# Minibinder edits against a Guyparkeria PAS domain-containing protein

The binder covered a patch of the target formed by a short helix, the loop after it and several nearby strands, where acidic side chains lay among hydrophobic ones. The target was a PAS domain-containing protein from Guyparkeria, possibly a single domain of it. The binder, a 93-residue minibinder, faced this patch with its third and fourth helices.

Target sequence: MLDANLLKKAVNASTDGIVIAEQEGSDNILIYSNQAFEELTGYSEEEILYQDCRFLQAGDREQSPLAEIREAIRRGEATRVVLRNYRKDGSLFWNELSITPVFNDDDHLTYFIGIQRDVTELVRMREENERLRARVAELESRQESGAAD

Starting binder sequence: MSILEKLEEILRRAQEAPDSEIKSIVEEFLEKLREVIGYNADVEELRSIFVRLDRFLQEHSSVFSEEDLVSLIRFLREQYREYARKQEIRKRQ

The predicted pose of the binder on its target:
């Protein structure tokens, strides 16, 4: 049988950021964050708790994944998106965010579990790969045209 | 002394108190907190105080029955959200 202490240690062993938000009305406030989330974002637990979960977006509130998040929360459905977030020092990171709704029978409240994975390096590698593929396609197009000449 | 400074002082006292005194100090905090709802305290400064009390209660969970602890934490979160909502409405006027 697992006790609460062991469960907290298991959650803190994760390299992914894990948060729990409590849904009340139109707001979702953070009531839990693990150590990996603090390390990822640069915020301390005191700075994270009771914040609306959107605080990592800073002023960047117009990215397309945000509509999917809002719709999933409204429908009580799980979702997974990649969005831009900003650390306390202002640096950008790409966050692969998974949100899963959980209803707690004891207090009759809906919670959202957020799992954050830093995919900045993966995004940069993908962009580099696409840039290189575009360059190769351009060079192949010029070679074909030159051969016809 | 501002209402926020009084709340911080009460919290500091709780953090240094023996277990036998914690319940009464928390009750004192909650009574003072009700006064804050009637004033235009800064939401962000108040949030910091709420977070520290929430954390303190969970770290000293053995001082309270499970039922009392859950009730206290839920009450604290409700008071914060109600106050934050009222401040948002006030800004729109």
């Amino acid at each position: 049988m697992l006790d609460a202490n062991l469960l907290k240690k298991a959650v803190n062993a994760s390299t992914d950021g894990i948060v729990i938000a409590e849904q009340e009305g139109s707001d979702n406030i953070l009531i839990y964050s693990n150590q990996a989330f603090e390390e990822l974002t640069g915020y301390s637990e005191e700075e994270i708790l009771y914040q609306d979960c959107r605080f990592l977006q800073a002023g960047d509130r117009e990215q397309s994944p945000l509509a999917e998040i809002r719709e999933a929360i409204r429908r009580g459905e799980a979702t997974r998106v990649v969005l831009r977030n900003y650390r306390k020092d202002g640096s950008l990171f790409w966050n692969e965010l998974s949100i899963t709704p959980v209803f707690n029978d004891d207090d009759h409240l809906t919670y959202f579990i957020g799992i954050q994975r830093d995919v900045t390096e993966l995004v940069r590698m993908r962009e580099e790969n696409e840039r290189l593929r575009a360059r190769v396609a351009e060079l192949e197009s010029r070679q074909e045209s030159g051969a016809a000449d | 002394m501002s209402i926020l400074e009084k709340l911080e002082e009460i919290l500091r006292r709780a953090q240094e108190a023996p277990d036998s005194e914690i319940k009464s100090i928390v009750e004192e905090f909650l009574e003072k907190l009700r006064e804050v709802i009637g004033y235009n305290a800064d939401v962000e400064e108040l949030r910091s105080i709420f977070v520290r009390l929430d954390r303190f209660l969970q770290e000293h969970s053995s001082v309270f029955s499970e039922e009392d602890l859950v009730s206290l934490i839920r009450f604290l979160r409700e008071q914060y959200r109600e106050y934050a909502r009222k401040q948002e409405i006030r800004k729109r006027q």

All structures and effects on binding were computed with a predictive model, and none was measured. Each candidate was made from, and compared with, the current lead, which at first was the starting design.

## R77K

With R77K in helix 4, the binder was less likely to bind, by the model. Binder Arg77 had formed a salt bridge with target Glu22 and rested against target Ile31 and Tyr50. The candidate could not be placed reliably, so its contacts were unknown. Lysine kept the charge, suggesting that arginine's reach or flat guanidinium group also mattered.

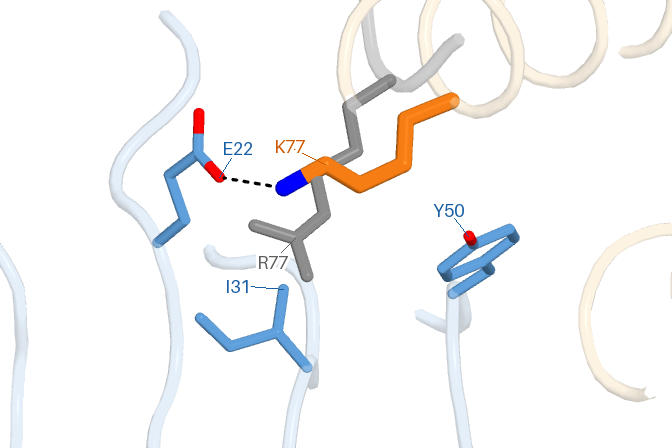
R77K beside target Glu22, Ile31 and Tyr50, with the old side chain in gray, the new one in orange and target residues in blue. Throughout, dashed lines are the polar contacts of just the one model drawn; the text counts only contacts that most of the models share.

## F50M and R55P

The calculation strongly disfavored F50M and R55P, made together in helix 3. In the current lead, binder Phe50 lay against target Tyr50, and binder Arg55 paired with target Glu45. No dependable complex emerged for the candidate. Proline lacks a backbone amide hydrogen and may have disrupted the helix, but neither edit was tested alone.

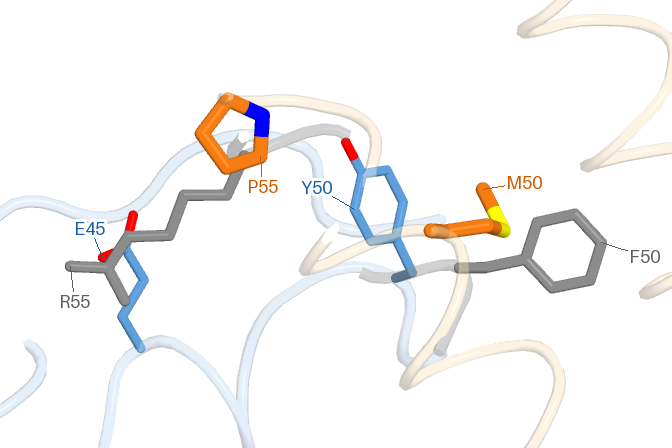
F50M and R55P with target Glu45 and Tyr50.

## F50S and R77K

Combining F50S with R77K made binding much less likely, by the model. Both original side chains had touched target Tyr50, and the candidate's position on the target was uncertain. Since R77K alone had cost less, serine probably added to the damage, perhaps by being too small and polar to cover the tyrosine ring.

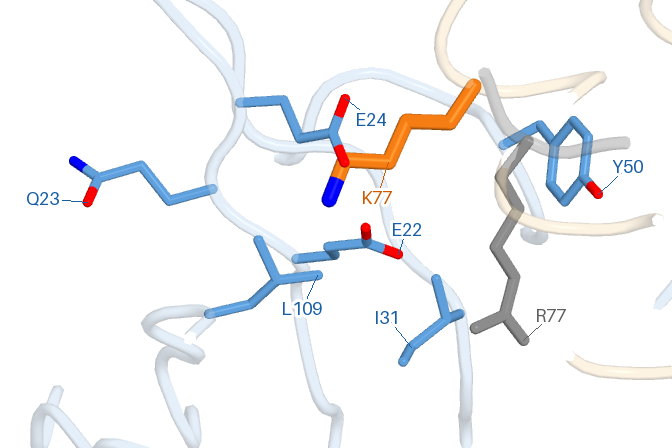
R77K laid onto the earlier design's pose, near target Glu22, Glu24, Ile31 and Tyr50.

## R55L

R55L in helix 3 was strongly favored by the calculation, and this candidate became the current lead. The salt bridge from binder Arg55 to target Glu45 gave way to leucine packing against target Glu45 and Leu49. Binder Arg81 also gained a hydrogen bond to the backbone of target Glu22. Nonpolar contact was apparently worth more here than the ion pair, and leucine, unlike proline, is well suited to a helix.

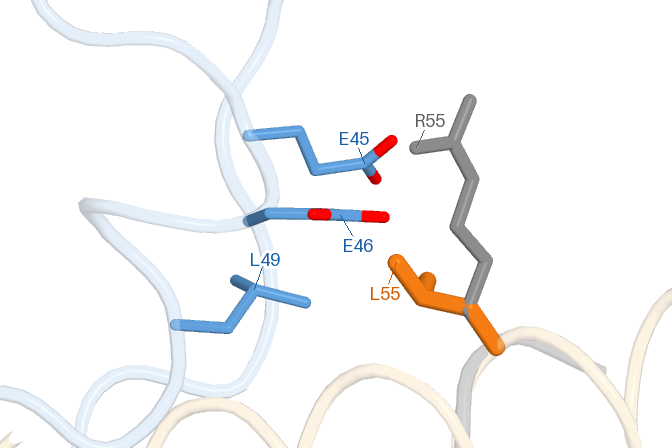
R55L with target Glu45, Glu46 and Leu49.

## R12K and I37V

R12K in helix 1 and I37V in helix 2 left the binder about as likely to bind, by the model. Neither position kept up a contact with the target before or after, which fitted the neutral result of two conservative edits. They were not carried forward.

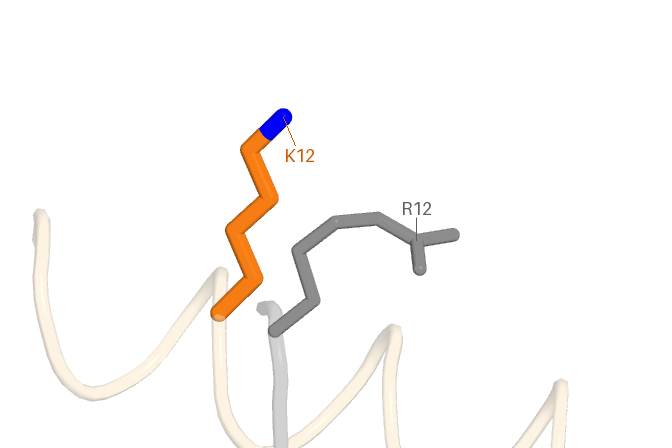
R12K, with no target residue near enough to be drawn.

## R52H

The calculation neither favored nor disfavored R52H in helix 3. Binder Arg52 leaned on target Glu46 in the current lead, and histidine kept that contact while adding a hydrogen bond to the same residue. The new bond may have done little more than replace bonds to water. Arg52 stayed.

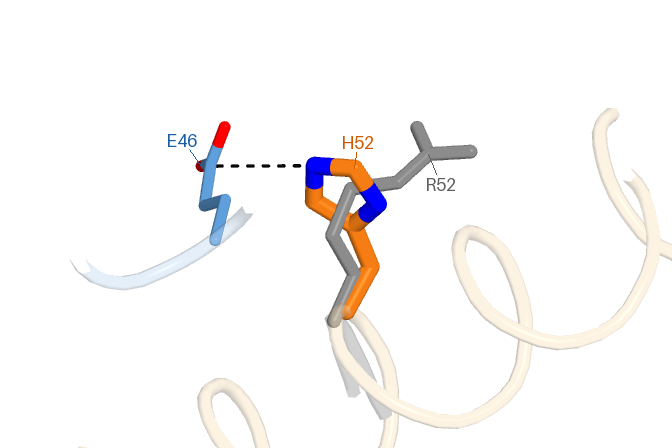
R52H with target Glu46.

## R47K

The candidate carrying R47K in helix 3 was disfavored by the calculation. Binder Arg47 had hydrogen-bonded to the backbone of target Glu46 and Leu49 while lying along target Glu47, Tyr50 and Gln51. Lysine retained only the Tyr50 contact. Elsewhere, binder Leu55 picked up target Glu46, while helix 4 lost packing against target Ile29 and Glu22. A guanidinium group can span several backbone carbonyls, which lysine's single amine seemed unable to do here.

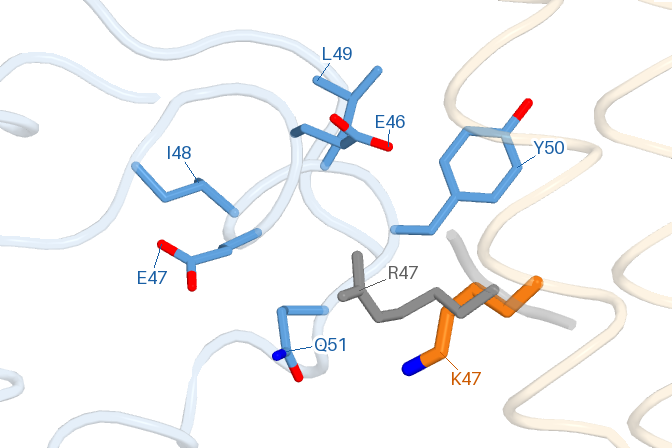
R47K with the target stretch from Glu46 to Gln51.

## R77E

By the model, R77E left the binder far less likely to bind. In the current lead, binder Arg77 sat against target Ile29, Ile31 and Tyr50, whereas the candidate had no trustworthy placement. The shorter glutamate probably gave up that packing and brought a negative charge near target Glu22.

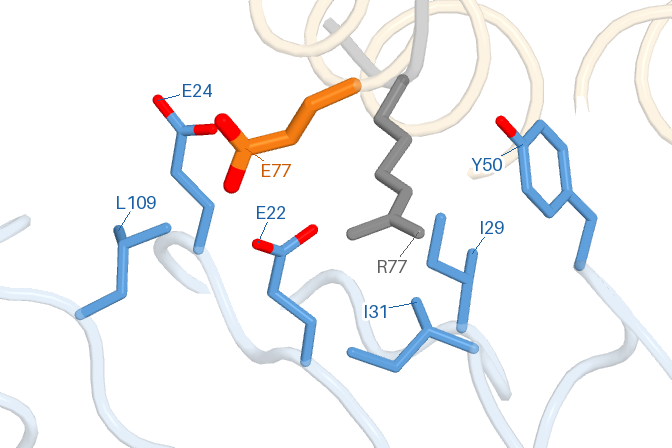
R77E laid onto the earlier design's pose, near target Glu22, Glu24, Ile29 and Tyr50.

## L72I and E78R

L72I and E78R, both in helix 4, were favored by the calculation and entered the current lead together. Binder Glu78 had been close to the like charge of target Glu24, and arginine formed a salt bridge there instead. Binder position 72 had no lasting target contact with either side chain, and binder Arg81 stopped packing against target Glu22. The charge reversal was the more plausible cause of the gain, although the two edits were not separated.

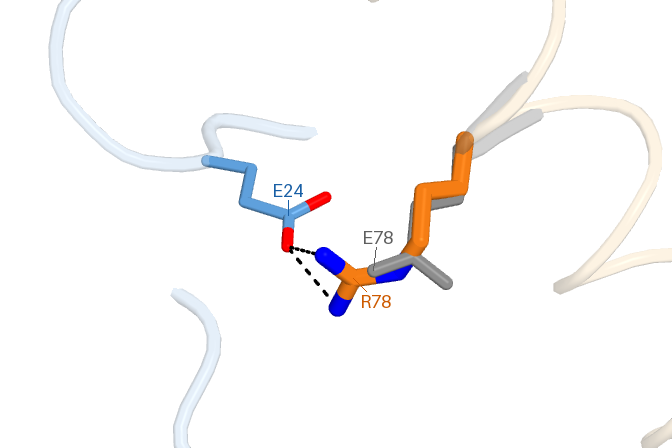
E78R with target Glu24.

## R78K

R78K made no clear difference to how likely the model found binding. The salt bridge to target Glu24 dwindled to a glancing contact, while binder Tyr80 gained contact with target Ile29. This suggested that avoiding a negative charge at binder position 78 mattered more than forming the bridge. The current lead kept Arg78.

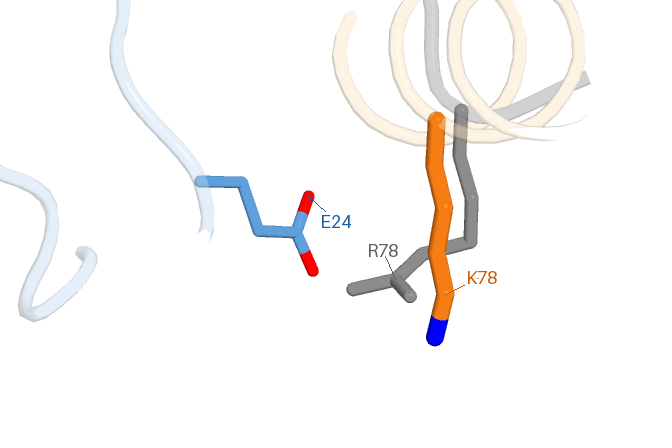
R78K with target Glu24.

## E44Y and R47Y

A candidate with E44Y and R47Y in helix 3 was much less likely to bind, by the model. Binder Glu44 had only grazed target Gln51, whereas binder Arg47 had held the target backbone at Glu46 and Leu49. The model could not settle on a bound arrangement. Loss of the arginine's hydrogen bonds would be consistent with R47K, though E44Y could also have contributed.

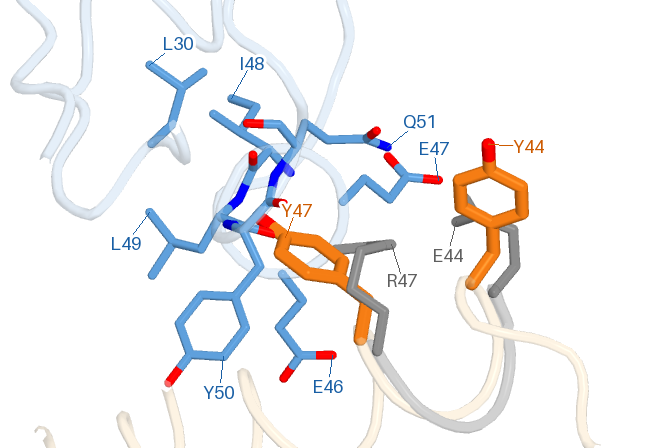
R47Y and E44Y laid onto the earlier design's pose, with target Leu30 and Glu46 through Gln51.

## R74Y and R77E

The helix 4 pair R74Y and R77E was heavily disfavored by the calculation. Binder Arg74 had formed a salt bridge with target Asp107, and binder Arg77 had paired with target Glu22 in addition to its packing. The new contacts could not be read with confidence. Removing two positive charges and adding a negative one probably suited this acidic surface poorly. R77E had been very costly alone, so the effect of R74Y remained unknown.

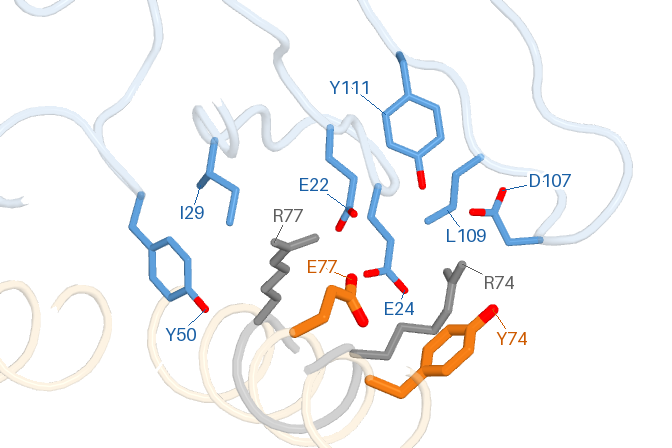
R77E and R74Y laid onto the earlier design's pose, near target Glu22, Ile29, Tyr50 and Asp107.

## R81N

After R81N in helix 4, binding was far less likely, by the model. Binder Arg81 had made salt bridges with target Glu22 and Glu24 and a hydrogen bond to the Glu22 backbone. Asparagine still touched target Glu24 and Ile29 but made none of those polar links, and binder Arg77 lost contact with target Ile29. The site appeared to need a long, positively charged side chain.

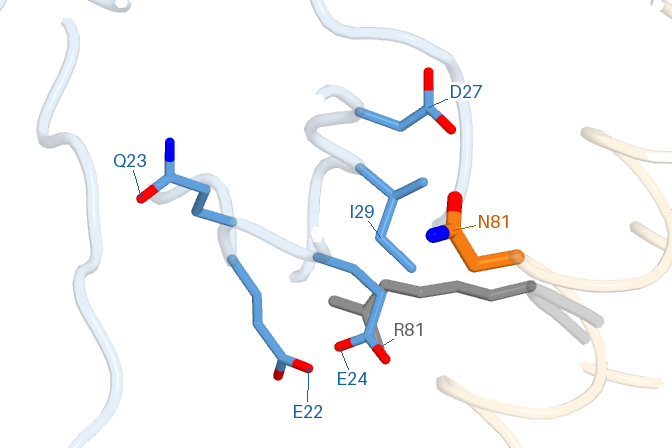
R81N with target Glu22, Glu24, Asp27 and Ile29.

## F50L

F50L in helix 3 made the binder more likely to bind, by the model, and joined the current lead. Leucine lay against target Tyr50 just as phenylalanine had, and binder Arg81 gained contact with target Asp27. These contacts did not clearly explain the gain, although a smaller hydrophobic side chain may have let the helices seat better.

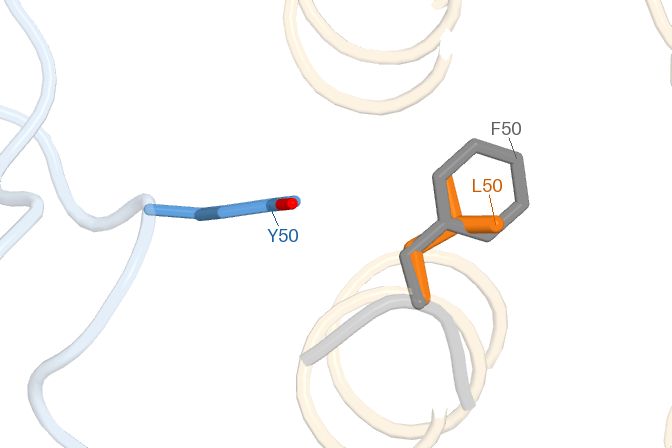
F50L with target Tyr50.

## R85V

The calculation disfavored R85V in helix 4, and the edit was dropped. Binder Arg85 had formed a salt bridge with target Asp27, which valine only brushed, and binder Arg81 also lost its contact with that aspartate. Valine presumably lacked both the length and the charge to hold this part of the target.

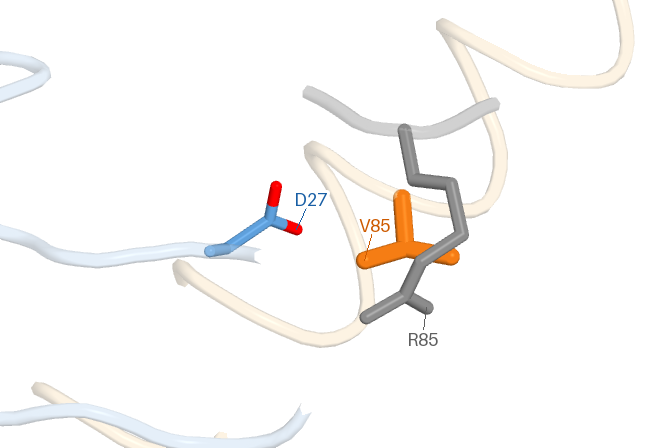
R85V with target Asp27.

## The design with F50L, R55L, L72I and E78R

The best design of the series carried F50L, R55L, L72I and E78R. By the model, it was far more likely to bind than the starting design, and its interface was predicted with confidence.

Final binder sequence: MSILEKLEEILRRAQEAPDSEIKSIVEEFLEKLREVIGYNADVEELRSILVRLDLFLQEHSSVFSEEDLVSIIRFLRRQYREYARKQEIRKRQ

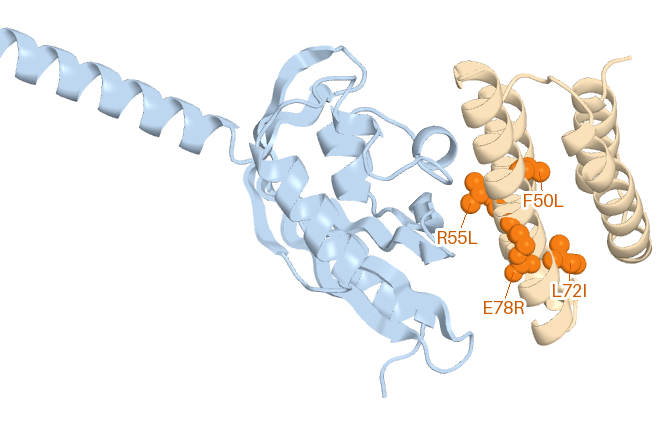
The whole final complex, with the target in pale blue, the binder in pale orange and side chains that differ from the start as orange spheres.

## What this target wanted from a binder

The predictions favored hydrophobic cover over target Leu49 and Tyr50. Binder Leu50, Val51, Leu55 and Tyr80 supplied it, and binder Asp54 hydrogen-bonded to the tyrosine, though of these only positions 50 and 55 were varied. Leucine was the preferred side chain at both.

Around that center, the predictions favored arginines: at binder position 47 for the target backbone, at 77 for target Glu22 and the adjacent hydrophobic surface, at 81 for target Glu22 and Glu24, and at 85 for target Asp27. Binder Arg74 paired with target Glu22 and Asp107 but was never edited alone. Binder position 78 accepted arginine or lysine, and position 52 arginine or histidine.

The predictions argued against acidic side chains at binder position 77 and probably 78, against lysine as a substitute at 47 or 77, and against short, neutral side chains at 81 or 85. On the weaker evidence of paired edits, they also discouraged serine at 50, proline at 55 and tyrosine at 47.